The target is a NIPSNAP domain-containing protein.

Target sequence: MIYDMRIYDLQPGSVPQYMKAVEEVAIKIRDDYGVKLAGWYYTDIGPLNRIVHIWAYEDYTHFEKAREQVRSDPRWNNEYMPRVRGLAVKQQDMIMKGADFFPGPQ

Starting binder sequence: SLDGLIEELLRLAVERGNDPDQPEVAELAKQVFEAAVAQGITTKDQVATALEPFRDKPGIAEAYNNVLTMLAVKANAYQEERR

All structures and effects on binding described here come from a structure prediction model, so they are plausible estimates rather than measurements.

What does V73W, in the binder's fourth helix, do to the starting design? Predicted affinity is about unchanged. V73 rests against the target's Y60, F63, E64 and I95. Tryptophan keeps these neighbors, reaches target R67 and hydrogen bonds to E64, while the backbone of binder P20 gains a hydrogen bond to R67. A large ring evidently fits, but its extra contacts bring no net benefit. The starting design remains the reference, the best design so far, on which each mutant is built and against which it is judged.

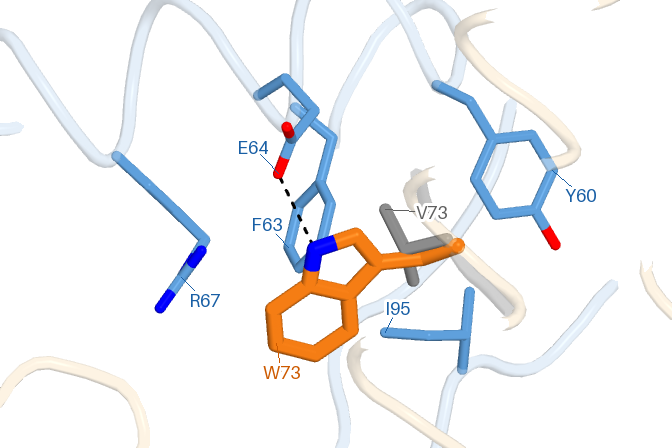
V73W is shown with the old side chain in gray, the new one in orange, and target Y60, F63, E64, R67 and I95 in blue. Only one of the repeated predictions is pictured each time, with dashes for its possible hydrogen bonds; the description keeps to bonds found in a majority of the models.

How does D19L, in a binder loop, fare? It is strongly disfavored by the calculation and is dropped. D19 lies against target Q91, whereas the leucine mutant cannot be placed reliably on the target. Aspartate often stabilizes turns and may help shape this loop, but its contact alone does not explain so large an effect.

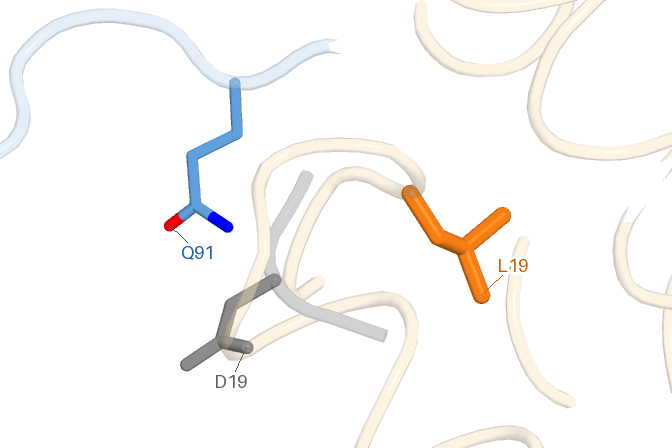
D19L is overlaid on the reference pose beside target Q91.

What happens with V73E, in the fourth helix? Computed binding goes down sharply, so valine stays. No dependable binding arrangement emerges for the mutant. Glutamate would bring a charge among the target's hydrophobic Y60, F63 and I95, right beside its negative E64. The cost of shedding water and the repulsion probably act together.

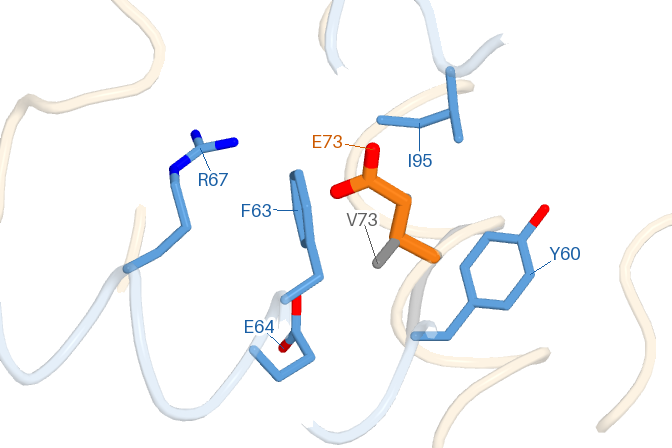
V73E is overlaid on the reference pose among target Y60, F63, E64, R67 and I95.

Does the loop mutation D21W change anything? It is computed to be roughly neutral and is not kept. D21 forms salt bridges with target R6 and R67. Tryptophan gives these up and lies against the target's R67, V70, R71 and W76, so the new packing may just repay the lost charge pairing.

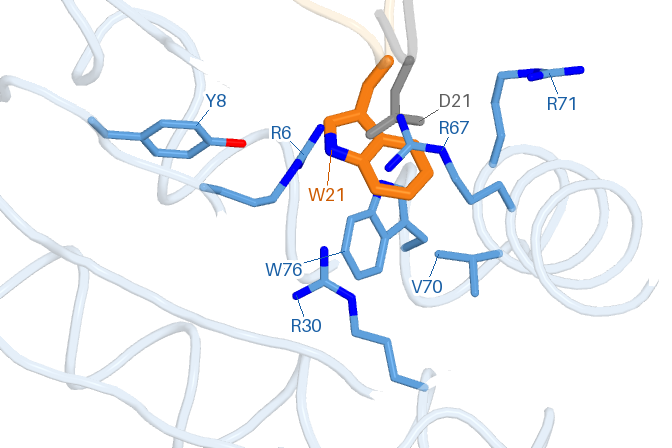
D21W is shown with target R6, R67, V70, R71, W76 and nearby residues.

What is the effect of E80H, near the end of the fourth helix? Predicted affinity decreases greatly, and the reference stands. Although close to the negative target D59, E80 packs against D59 and Y60 and hydrogen bonds to the backbone of target Y60 and T61 and to the T61 side chain. A carboxylate is well suited to the exposed backbone amides at the start of a helix. Histidine presumably cannot reproduce this capping, and the mutant's position on the target is uncertain.

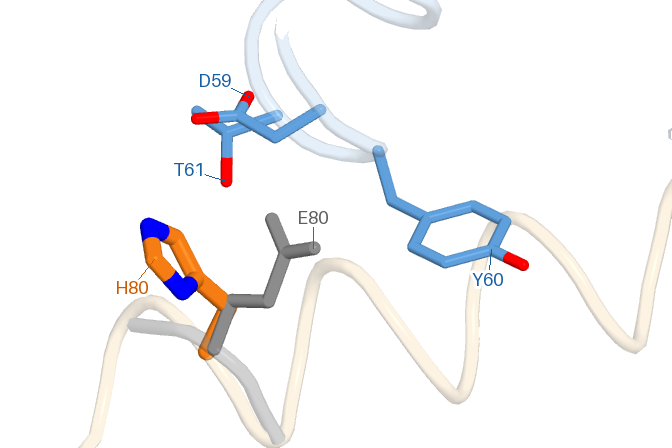
E80H is shown with target D59, Y60 and T61.

How does G17N, in the binder loop, compare? It is favored by the calculation and becomes the new reference. Glycine only grazes target Q91, while asparagine has a side chain to lay against V89 on a target strand. Binder D21 also gains a salt bridge with target R71, so the benefit may come from both the direct contact and a small adjustment of the loop.

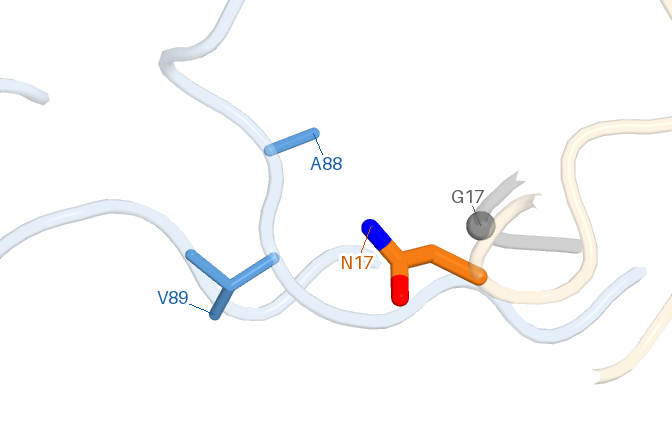
G17N is shown with target A88 and V89.

With N17 in place, what does E81Y in the fourth helix do? This mutation is expected to hurt and is discarded. Glutamate and tyrosine both lean on target T61, so the aromatic ring finds no new partner. The contacts do not explain the decline.

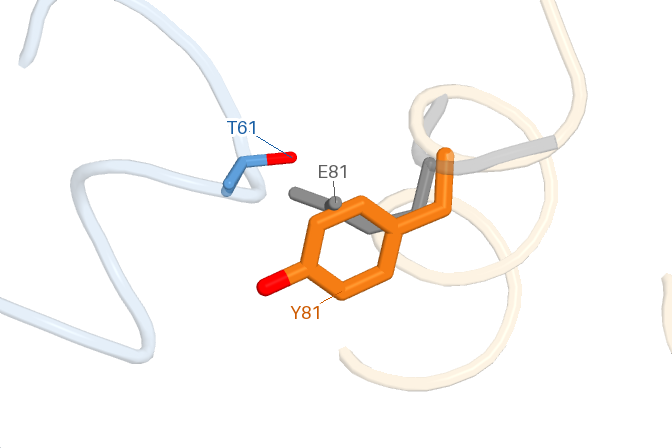
E81Y is shown beside target T61.

What follows from T69S, earlier in the same helix? Computed binding goes down, and threonine is retained. In this reference, T69 lightly brushes the target's D93, M94 and I95, while serine brushes only D93. Binder N66 also loses its hydrogen bonds to the backbone of target Q91 and D93. The threonine methyl group may help seat the helix so that N66 can reach the strand.

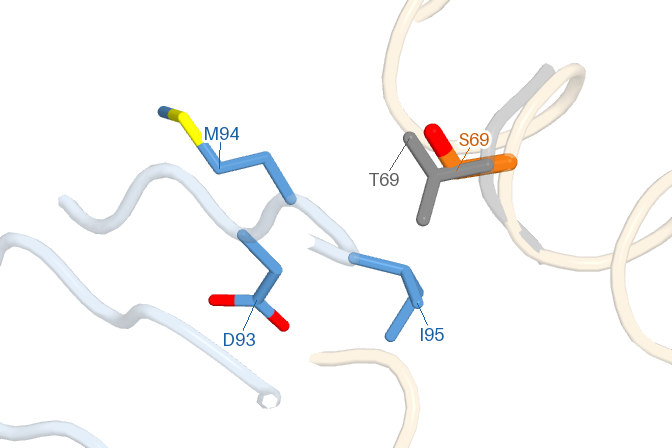
T69S is shown with target D93, M94 and I95.

How does the fourth helix respond to E80Y? The mutant is computed to be highly unfavorable and is rejected. Tyrosine makes only glancing contact with target D59 and T61, and glutamate's hydrogen bonds are gone. Farther away, binder D21 loses its salt bridge with target R71, and binder V73 comes off target Y60. Together with E80H, this suggests that the carboxylate anchors the binder in a way neither ring can.

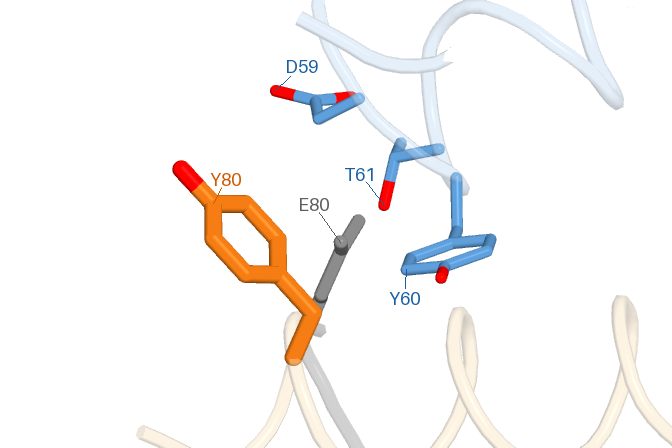
E80Y is shown with target D59, Y60 and T61.

And E81S, one position along? Predicted affinity hardly moves, leaving the reference as it is. Serine has no lasting contact with the target, so the packing of E81 against target T61 appears to be worth little.

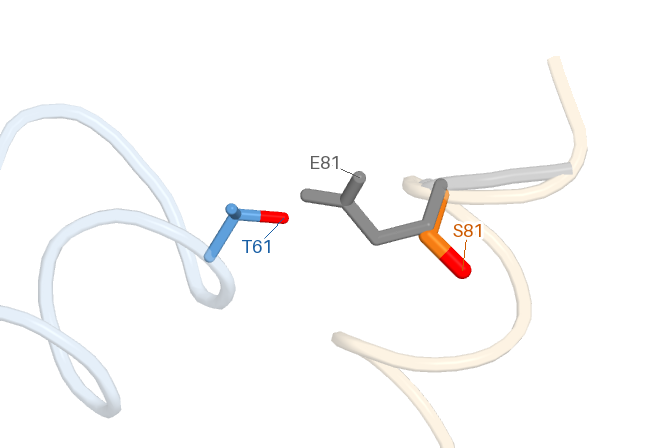
E81S is shown beside target T61.

What does V73A do in the fourth helix? Predicted affinity increases, and A73 joins N17 in the reference. Alanine still touches target Y60 and F63 but no longer packs against E64 or I95. Meanwhile, binder T69 settles onto target M94 and I95, and binder E81 eases away from target T61. The smaller side chain may let the helix lie closer to the target strand. Since tryptophan is tolerated here, this looks more like better seating than a strict limit on size.

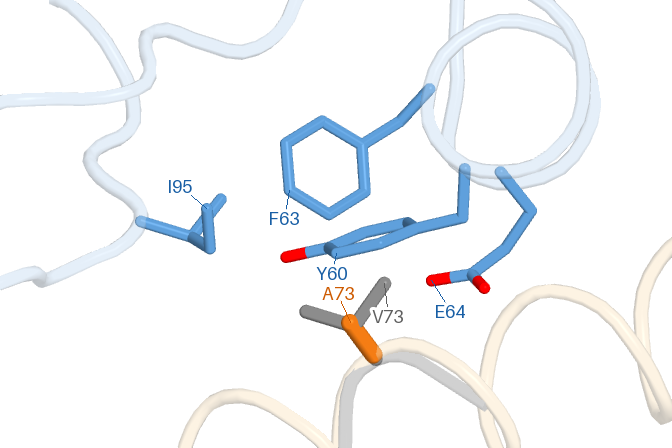
V73A is shown with target Y60, F63, E64 and I95.

What about the same substitution in the second helix, V32A? It is expected neither to help nor to hurt, and it is not adopted. Neither residue makes persistent contact with the target, and the binder's modelled fold seems to tolerate the smaller side chain.

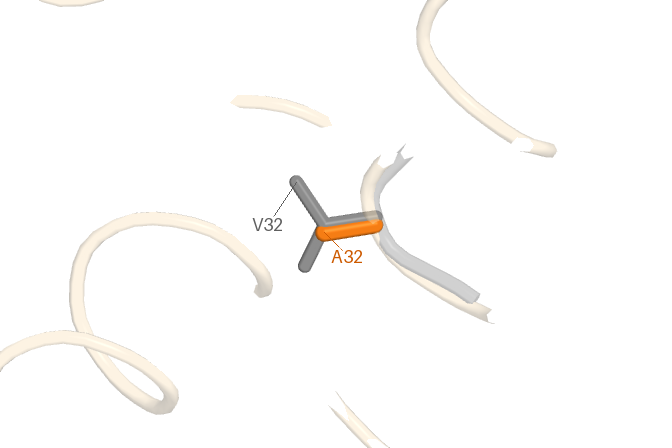
V32A is shown with no target residue near enough to draw.

Does reversing a charge in the fourth helix with E81K matter? Computed binding stays about level, so E81 remains. Both side chains merely skim target T61. As glutamate, serine and lysine behave alike, charge seems unimportant here, and the setback with tyrosine is unlikely to reflect loss of the acid.

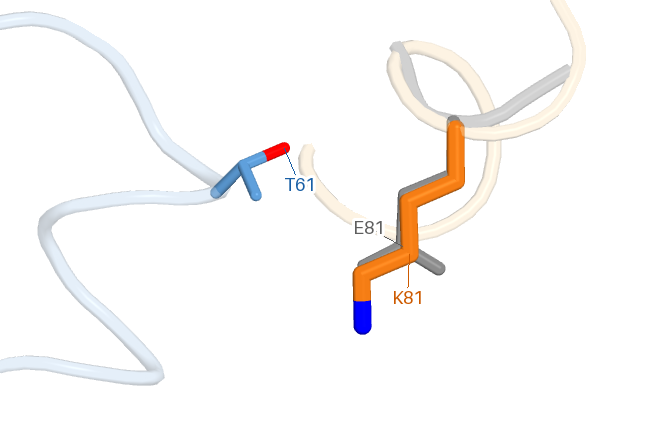
E81K is shown beside target T61.

How does T69R, also in the fourth helix, turn out? It is disfavored by the calculation and set aside. T69 now hydrogen bonds to the backbone of target D93 and packs against M94 and I95. Arginine keeps the hydrogen bond, but its packing shifts to D93. Binder N66 loses its bonds to the backbone of target Q91 and D93, and binder N18 leaves Q91, although binder E81 returns to target T61. The long side chain forms no salt bridge with D93 and probably disturbs the fit along the strand.

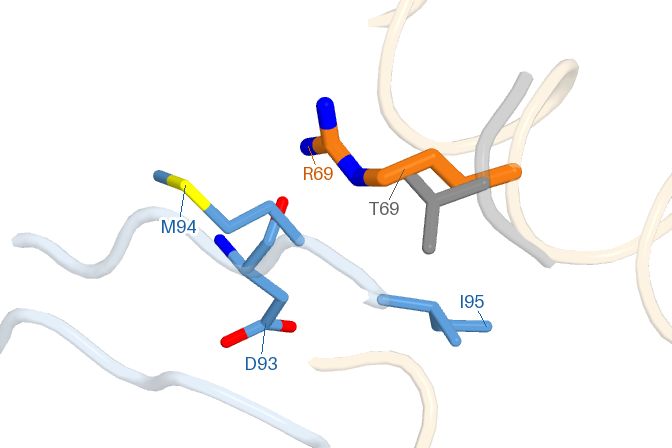
T69R is shown with target D93, M94 and I95.

What comes of N17T in the loop? The calculation shows no real preference, and N17 is carried forward. In this reference, asparagine only lightly meets target A88, V89 and Q91, while threonine packs against V89. Either small polar side chain appears adequate.

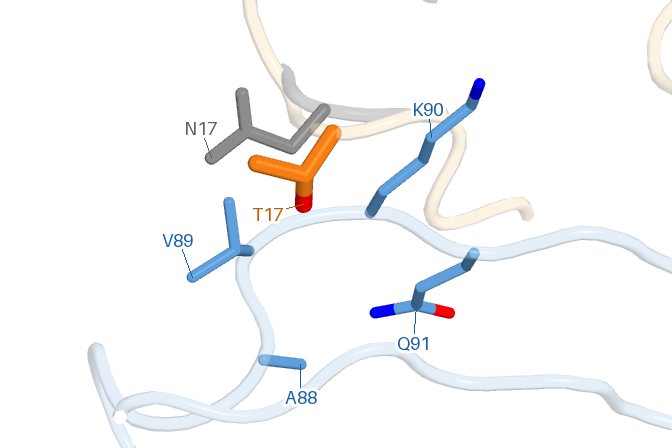
N17T is shown with target A88, V89, K90 and Q91.

What is the result of A26E, in the second helix? Computed binding goes up, making this mutant the reference. Alanine simply rests against target R71. Glutamate preserves that contact and forms salt bridges with target R67 and R71, which plausibly outweigh its closeness to the negative target E64. The binder loop also adjusts: the N17 backbone gains a hydrogen bond to target Q91, N18 and D19 stop packing against Q91, and D21 gives up its salt bridge with R67.

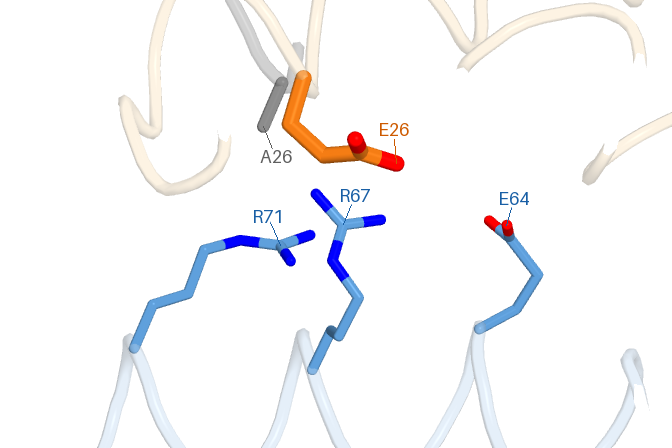
A26E is shown with target E64, R67 and R71.

How does T69L in the fourth helix perform? It is computed to be unfavorable, so threonine stays. Leucine packs against target D93, M94 and I95 just as threonine does, but has no hydroxyl to bond with the D93 backbone. Binder N66 loses both its contact with target Q92 and its hydrogen bonds to the backbone of Q91 and D93. Serine, arginine and leucine all cost N66 these bonds, which suggests that threonine's compact, branched shape and its hydroxyl together keep the helix aligned.

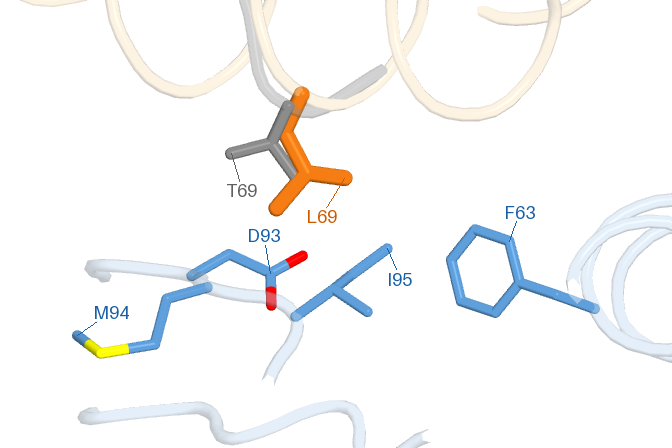
T69L is shown with target F63, D93, M94 and I95.

What does the loop mutation D21W do in the present reference? Predicted affinity decreases, and aspartate is kept. D21 now forms salt bridges with target R6 and R30, which tryptophan exchanges for packing against target R71, W76 and M81. The same mutation is neutral in the starting design. Perhaps the present salt bridges are worth more, or tryptophan competes with binder E26 for R71, but the two backgrounds differ at three positions and no one of them can be singled out.

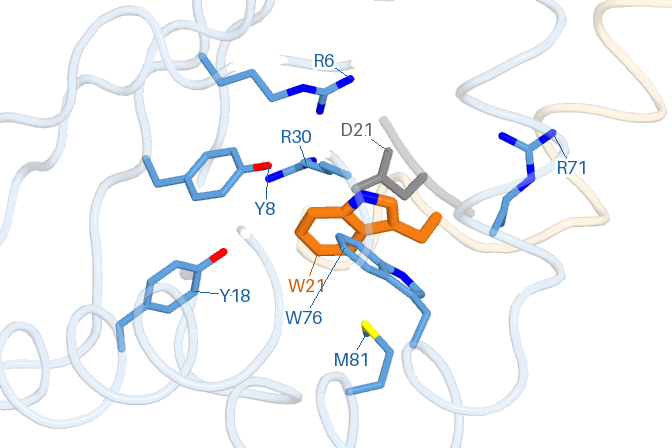
D21W is shown with target R6, R30, R71, W76, M81 and nearby residues.

The best design overall carries G17N, A26E and V73A. Its predicted affinity is far higher than that of the starting design, and its interface is modelled with confidence.

Final binder sequence: SLDGLIEELLRLAVERNNDPDQPEVEELAKQVFEAAVAQGITTKDQVATALEPFRDKPGIAEAYNNVLTMLAAKANAYQEERR

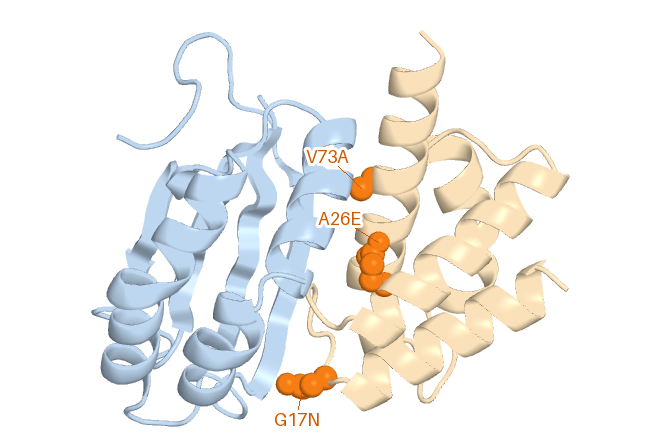
The whole final complex is shown with the target in pale blue, the binder in pale orange and the side chains that differ from the start as orange spheres.

Against this target, the predictions favor a binder helix held by well-placed hydrogen bonds. Glutamate at binder position 80 caps the target helix at Y60 and T61, and replacing it with histidine or tyrosine is expected to hurt badly. Threonine at 69 fits the target strand from D93 to I95 and appears to keep binder N66 bonded to the target backbone, which serine, arginine and leucine do not. At binder position 73, facing target Y60 and F63, alanine is preferred, larger hydrophobic residues are tolerated and glutamate should be avoided.

Beyond that helix, the predictions favor acidic residues facing the target's arginines: binder E26 for R67 and R71, and binder D21 for R6 and R30. The binder loop does best with a small polar residue such as asparagine or threonine at 17, and with aspartate rather than leucine at 19. Binder positions 32 and 81 offer no computed gain among the residues tried, and tyrosine at 81 is best avoided.